Target, a Clostridium ferredoxin or one domain of it: MKSSIKVINLNNKKVISNIRSALANKNGIIACEIKATQGTIDVIYDEHYIKEEEILDTIENLGYSTI

Starting nanobody: QVQLVESGGGLVQAGGSLRLSCAASGFTFRIYNMAWYRQAPGKEREWVAAIIVRRGKTKYADSVKGRFTISRDNAKNTVYLQMNSLKPEDTAVYYCYVHTYDDYWGQGTQVTVSA

Modelled complex:
């Protein structure tokens, strides 16, 4: 599965690093590409282990605003 | 510049209710997720509740589910925390929080729940 998630102010290095670390700790994340200039996070994941809702929750639990 | 100003704290007996307000300014209020945290004496600051704009969703810590309700009023640029069935364990300084370009915290409002 692939999801493209927009995050406000994603061009901040601290925000990017925190999101990468949080997603790296989740089972089922295959790949994560952060496109800072587009403000998007493209995530490839195994839907048998993780749902898009949990990926969104992970980012939102860091305090960041998804669009 | 971002400002968050909490109000509505006070002393209340167990089982009582309080409503906290967080007046926000200096950013585009309606698009940012907002949260409440609390810190009891001698403890680390802990997350309490969040309101998520994109999904129209509210989230709560297990310790407050069913008792607390977070809400927002975009016309007033204000976030609320309705606290019902208060317990002595809810005694803390309550902080409003937003992440825009950086993390911003209010100065906090004291809630004290007596037995």
């Amino acid at each position: 599965m692939k999801s493209s998630i927009k995050v406000i102010n994603l061009n901040n290095k601290k925000v990017i690093s925190n999101i990468r670390s949080a997603l790296a700790n989740k089972n089922g994340i295959i790949a994560c590409e952060i496109k800072a200039t587009q403000g998007t996070i493209d995530v490839i994941y195994d839907e048998h282990y993780i749902k898009e809702e949990e990926i969104l929750d992970t980012i939102e639990n860091l305090g960041y605003s998804t669009i | 510049q971002v400002q968050l100003v909490e109000s509505g704290g006070g002393l209340v007996q167990a089982g009582g209710s309080l409503r906290l307000s967080c007046a926000a300014s200096g950013f585009t209020f309606r698009i940012y997720n907002m949260a409440w945290y609390r810190q009891a004496p001698g403890k680390e600051r802990e997350w309490v509740a969040a309101i998520i704009v994109r999904r129209g969703k509210t989230k709560y810590a297990d310790s407050v589910k069913g008792r607390f309700t977070i809400s927002r009023d975009n016309a007033k640029n204000t976030v609320y925390l309705q606290m019902n069935s208060l317990k002595p364990e809810d005694t803390a300084v309550y902080y409003c929080y937003v992440h825009t370009y950086d993390d911003y915290w209010g100065q906090g409002t004291q809630v004290t729940v007596s037995a």

The target site has an acidic helical face (Glu53, Asp57, Glu60), met by the binder's CDR2. CDR1 and CDR3 reach loops around the target's Ile8, Asn9, Tyr64 and Ser65, and CDR3 also meets its Lys14. Nanobody numbering is sequential, and every swap is in the binder. All structures and binding outcomes here are computed, and none has been measured.

## Step 1

N33F/R55K changes two loops. In CDR1, Asn33 hydrogen-bonds to the target's Tyr64 backbone and Ser65; in CDR2, Arg55 forms salt bridges with its Glu53, Asp57 and Glu60. Predicted affinity is much lower, and no reliable pose emerges. Phenylalanine lacks a polar side chain and lysine offers fewer hydrogen bonds than arginine, so either could be responsible.

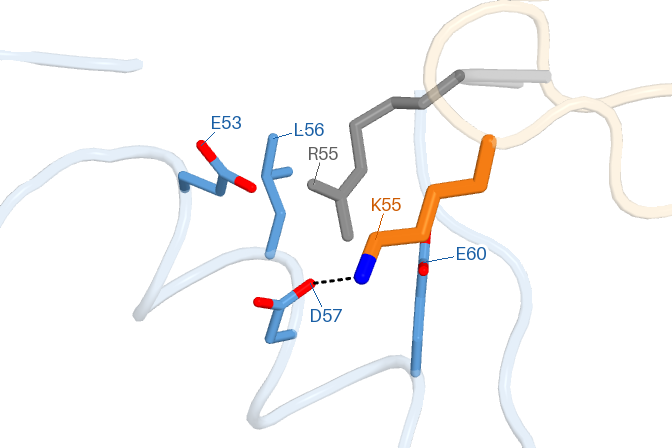
R55K beside target Glu53, Asp57 and Glu60, with the old side chain gray, the new one orange and target residues blue. Each close-up shows one of several predicted models, with close polar atoms joined by dashes; the text counts only contacts that most of the models share.

## Step 2

K59F replaces a CDR2 lysine that pairs with the target's Asp57 and Glu60 and hydrogen-bonds to its Asn61. The swap is expected to reduce affinity sharply, and the docking becomes uncertain. A bulky ring with no hydrogen-bonding groups probably suits this polar patch poorly.

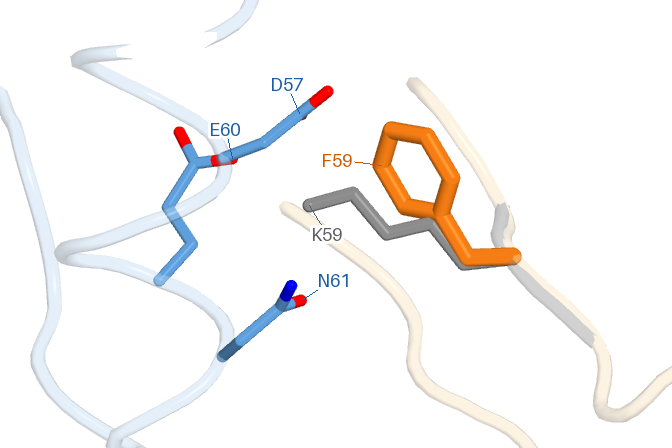
K59F laid onto the earlier pose, near target Asp57, Glu60 and Asn61.

## Step 3

N33H alone changes the asparagine lying against the target's Tyr64 backbone and Ser65. Predicted affinity is lower, with no dependable placement. Histidine is polar, but its ring may not reproduce the small amide's bonding geometry.

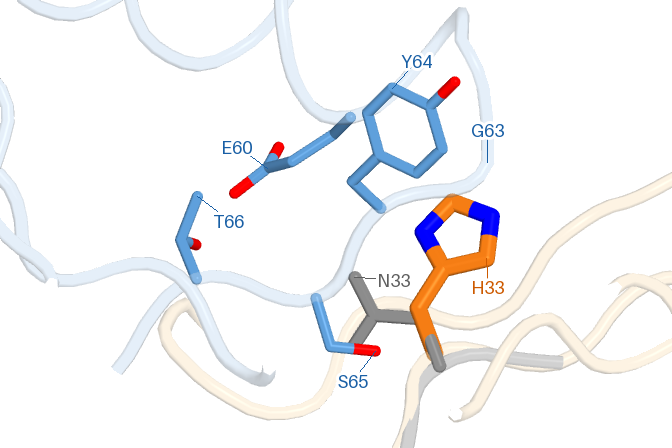
N33H beside target Glu60, Tyr64 and Ser65.

## Step 4

H99L/D103E alters CDR3, where His99 rests on the target's Tyr64 and Asp103 forms a salt bridge with its Lys14. The pair is expected to reduce affinity greatly, and the pose is unresolved. Glutamate keeps the charge, making the lost histidine ring a suspect, though this step cannot separate them.

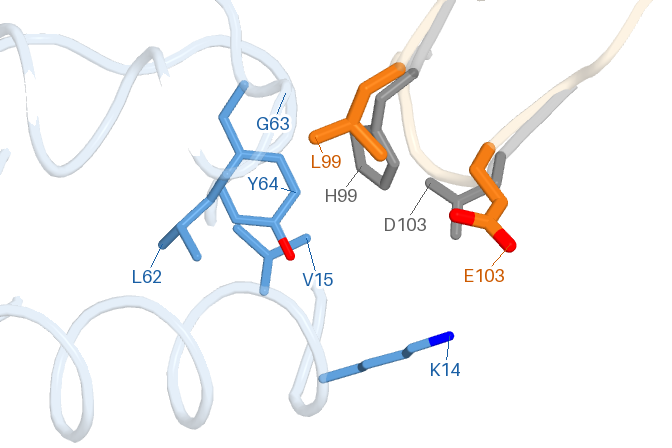
H99L/D103E laid onto the earlier pose, near target Lys14, Val15 and Tyr64.

## Step 5

Y32W enlarges a CDR1 tyrosine that leans on the target's Ile8 and hydrogen-bonds to its Asn9. Predicted affinity is far lower, and the model cannot settle on a complex. The larger indole may not fit beside this loop.

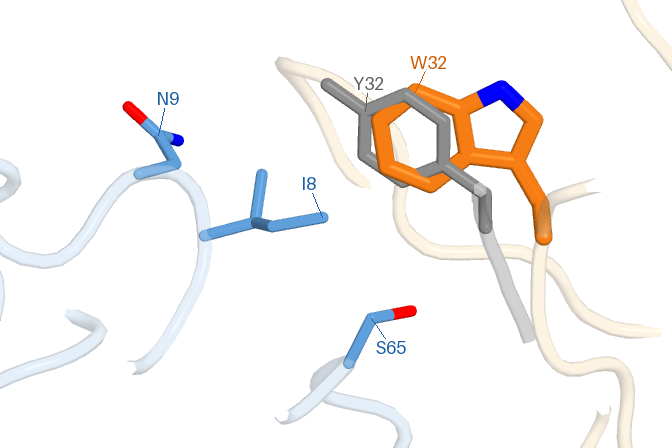
Y32W beside target Ile8, Asn9 and Ser65.

## Step 6

Y101W enlarges a CDR3 tyrosine that lies against the target's Asn9 and bonds through its own backbone to target Asn12. Predicted affinity is about unchanged, so the starting design remains the current lead. Tryptophan keeps the backbone bond but loses the Asn9 packing, suggesting that this packing contributes little.

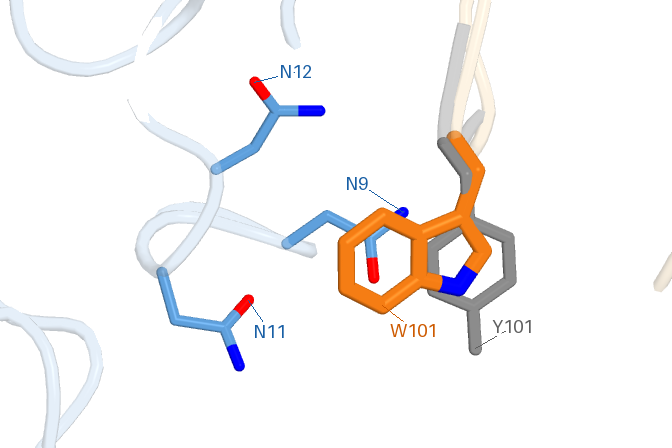
Y101W beside target Asn9, Asn11 and Asn12.

## Step 7

I52L/R54L changes CDR2. Ile52 sits against the target's Glu60, while Arg54 lies along its Leu56, Thr66 and Ile67 and bonds to the Ile67 backbone. Predicted affinity is much lower, without a trustworthy pose. Leucine cannot make arginine's side-chain hydrogen bond, but the altered branching at position 52 could also matter.

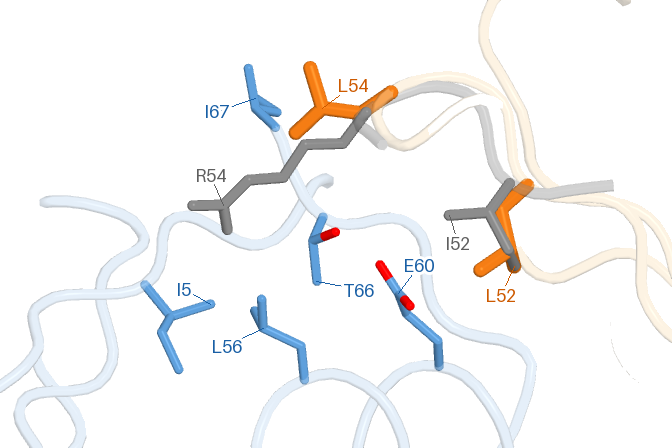
I52L/R54L near target Leu56, Glu60, Thr66 and Ile67.

## Step 8

Y97H replaces a CDR3 tyrosine that only grazes the target's Leu62 and Gly63. Predicted affinity holds roughly level, and the swap is not kept. Histidine still brushes Gly63, so a smaller flat ring seems adequate here.

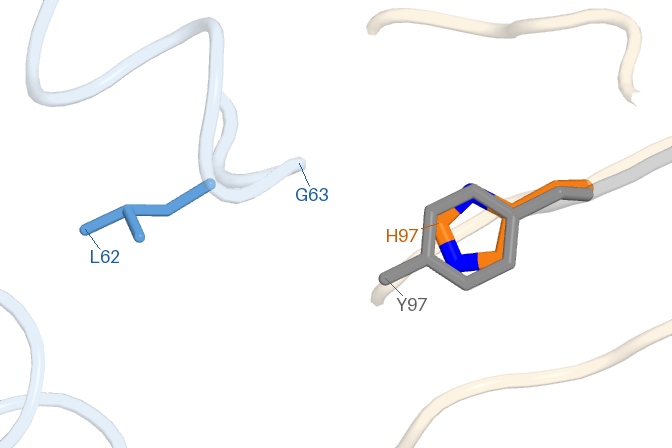
Y97H beside target Leu62 and Gly63.

## Step 9

R54D/Y101H changes the arginine bonded to the target's Ile67 backbone and the tyrosine against its Asn9. Together they are expected to reduce affinity steeply, leaving the binding mode unclear. Aspartate is short and brings negative charge toward an acidic face, a plausible cause, although histidine may contribute.

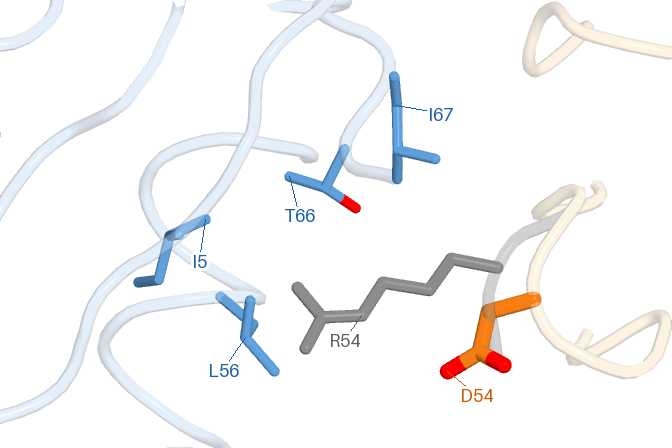
R54D laid onto the earlier pose, near target Leu56, Thr66 and Ile67.

## Step 10

I31F/R54Y puts rings in place of CDR1's Ile31, which touches the target's Ile8, and Arg54, which runs along its Leu56, Thr66 and Ile67. Predicted affinity is far lower, and no convincing complex forms. Either rigid ring might crowd the interface.

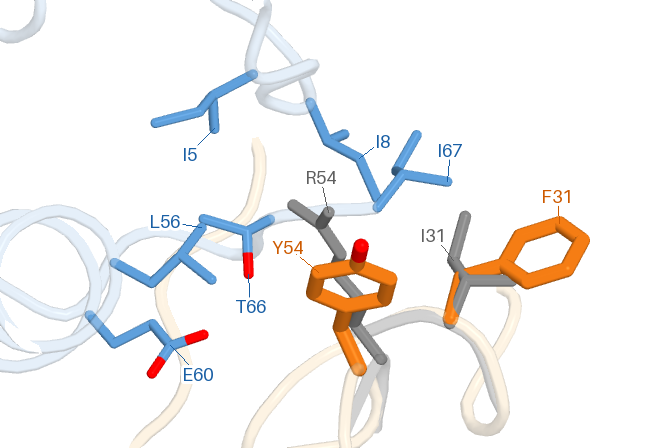
I31F/R54Y near target Ile8, Leu56, Thr66 and Ile67.

## Step 11

T100G removes the side chain of a CDR3 threonine whose backbone bonds to the target's Asn9. The swap is expected to reduce affinity greatly, and the pose is uncertain. Glycine could make the same bond, so the contacts do not explain this; it may leave the loop too flexible.

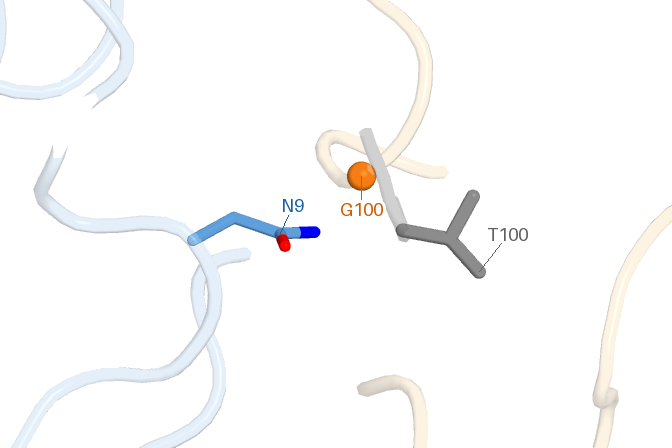
T100G beside target Asn9.

## Step 12

Y32D/R54K replaces the ring against the target's Ile8 and Asn9 and the arginine bonded to its Ile67 backbone. Predicted affinity is much lower, with no credible docking. Aspartate is a poor partner for isoleucine, and lysine keeps arginine's charge without its flat bonding group. Either change may account for the loss.

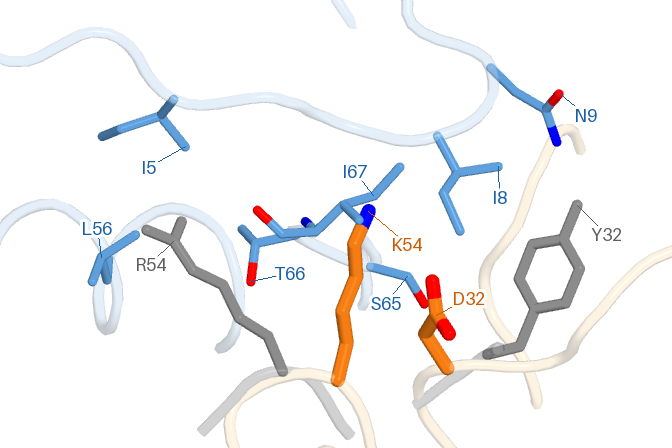
Y32D/R54K laid onto the earlier pose, near target Ile8, Asn9, Thr66 and Ile67.

## Step 13

Y97L returns to the tyrosine skimming the target's Leu62 and Gly63. Predicted affinity is lower, and the placement is doubtful. Such light contacts hardly explain it, but since histidine is tolerated, a flat ring may help support CDR3.

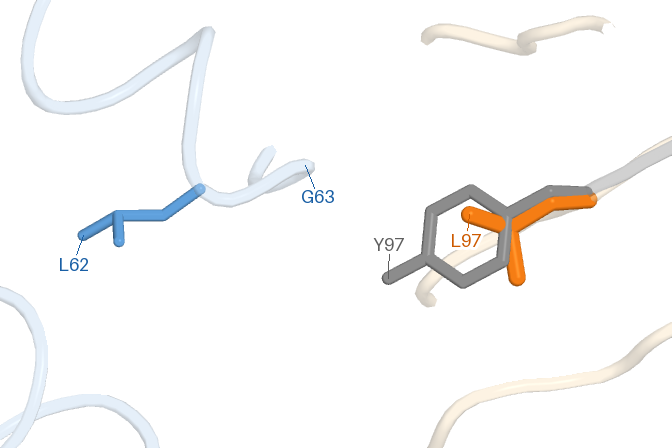
Y97L beside target Leu62 and Gly63.

## Step 14

N33I puts a branched hydrocarbon where asparagine bonds to the target's Tyr64 backbone and Ser65. It is expected to reduce affinity, and yields no firm pose. Isoleucine probably leaves the target's backbone without a polar partner.

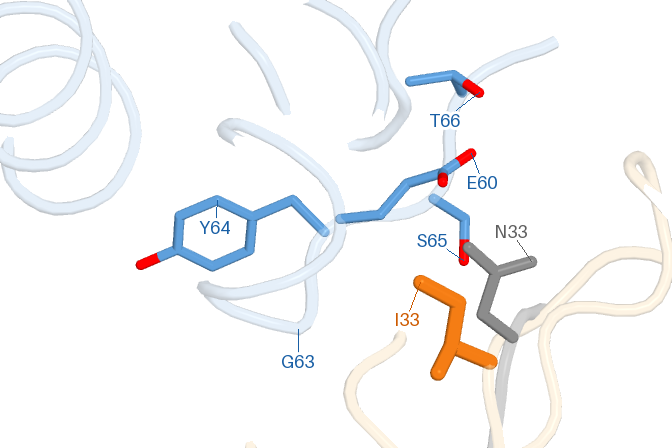
N33I beside target Glu60, Tyr64 and Ser65.

## Step 15

Y32F/Y97F removes two hydroxyls, from the tyrosine contacting the target's Ile8 and Asn9 and from the one grazing its Leu62 and Gly63. Predicted affinity is higher, and this becomes the current lead. Phe32 keeps the Ile8 packing but loses the Asn9 bond, which the binder's His99 now makes. Phe97 just brushes Gly63. Keeping both rings while shedding hydroxyls may ease burial, but neither swap can be credited alone.

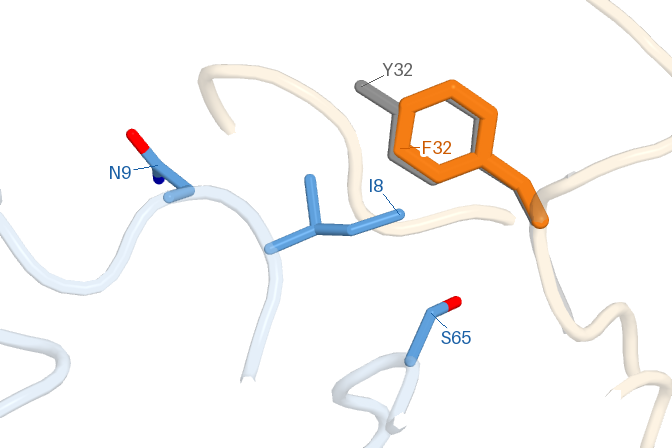
Y32F beside target Ile8, Asn9 and Ser65.

## Step 16

K59N shortens and neutralizes the lysine that engages the target's Asp57, Glu60 and Asn61. Predicted affinity is much higher, and the swap joins the current lead.

Asn59 hydrogen-bonds to target Asp57 and Asn61 and nestles against the latter. The binder's Asn33 gains a bond to Glu60, and its framework residues Tyr37 and Trp47 bond to the target backbone at Leu62 and Asn61, respectively. Meanwhile, binder Ile31 leaves Ile8, Arg54 stops packing on Thr66, and His99 loses its Asn9 bond. The short amide likely lets the helix sit closer to the framework while still supplying polar partners, which phenylalanine cannot do.

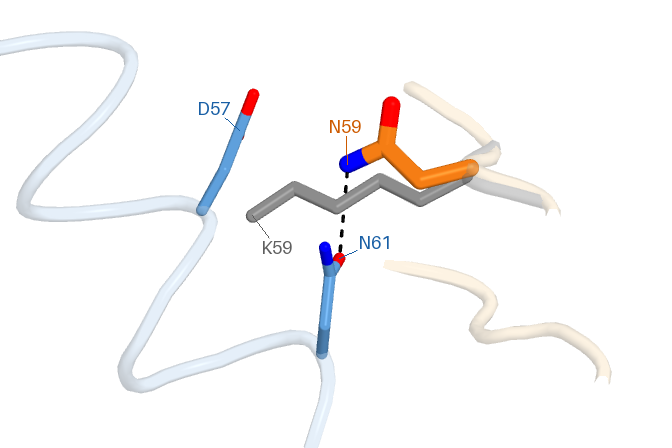
K59N near target Asp57 and Asn61, with the old binder laid onto the new pose.

## Step 17

N33L/Y101Q changes Asn33, now bonded to the target's Glu60, Tyr64 and Ser65, and Tyr101, whose backbone now bonds to target Asn11. The pair is expected to reduce affinity markedly and is dropped.

Leu33 packs against target Glu60, Gly63 and Ser65, keeping only its backbone bond to Ser65. Gln101 bonds to Asn9 instead of Asn11. Both framework hydrogen bonds disappear, as does the packing of binder Ala50 on target Asn61. Losing the amide at position 33 is the likelier cause, given steps 3 and 14, but it is not isolated here.

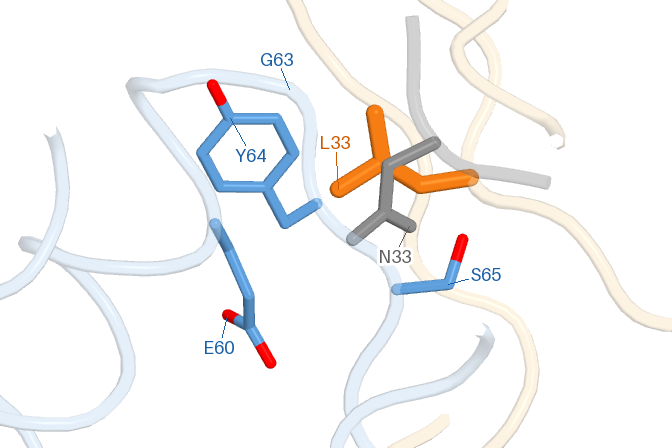
N33L beside target Glu60, Gly63, Tyr64 and Ser65.

## Step 18

D103E lengthens a CDR3 aspartate that, in the current lead, only skims the target's Lys14, Val15 and Tyr64. The swap is expected to enhance affinity and is kept.

Glu103 forms a salt bridge with Lys14, rests on Val15 and hydrogen-bonds to Tyr64, while binder His99 gains packing against target Asn9. The extra methylene apparently supplies the missing reach. This casts more suspicion on H99L in step 4, although that step used a different parent.

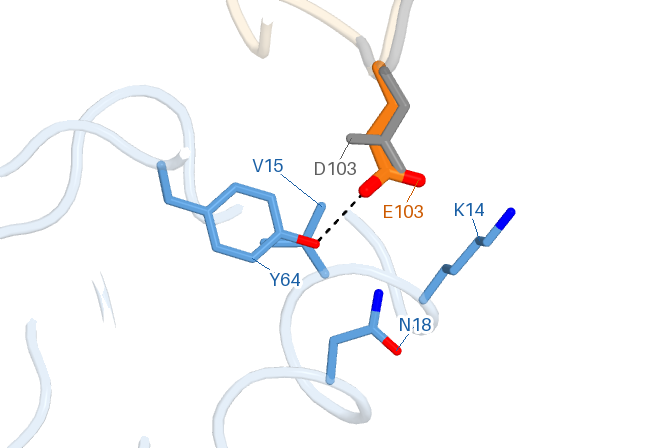
D103E beside target Lys14, Val15, Asn18 and Tyr64.

## What the target wants

The best design overall carries Y32F/K59N/Y97F/D103E, with a confidently modelled interface and much higher predicted affinity than the start.

Its sequence: QVQLVESGGGLVQAGGSLRLSCAASGFTFRIFNMAWYRQAPGKEREWVAAIIVRRGKTNYADSVKGRFTISRDNAKNTVYLQMNSLKPEDTAVYYCFVHTYDEYWGQGTQVTVSA

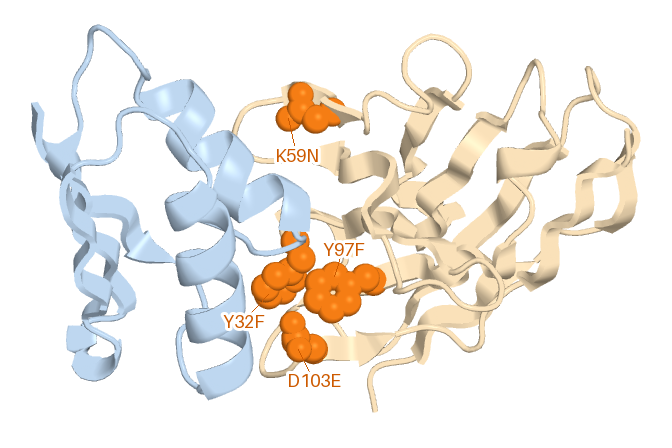
The final complex, target pale blue and binder pale orange, with side chains that differ from the start as orange spheres.

Against the target's Asp57, Glu60 and Asn61 and its nearby backbone, the predictions favor small amides at binder positions 33 and 59, supported by framework Tyr37 and Trp47. Binder Arg55 and Lys57 supply positive charge to the acidic helix, and Arg54 bonds to target Thr66. Keeping these is the cautious choice, though the arginines were changed only in pairs and Lys57 never.

At the target's loops, the predictions favor phenylalanine at binder position 32 against Ile8, together with a flat ring at 97 against Leu62, Gly63 and Tyr64. Binder His99 and Thr100 hold the target's Asn9, and glutamate at 103 is long enough to reach its Lys14 and Tyr64. Position 101 binds through its backbone and accepts tyrosine or tryptophan.

The predictions argue against hydrophobic residues or histidine at binder position 33, tryptophan at 32, phenylalanine at 59, leucine at 97 and glycine at 100.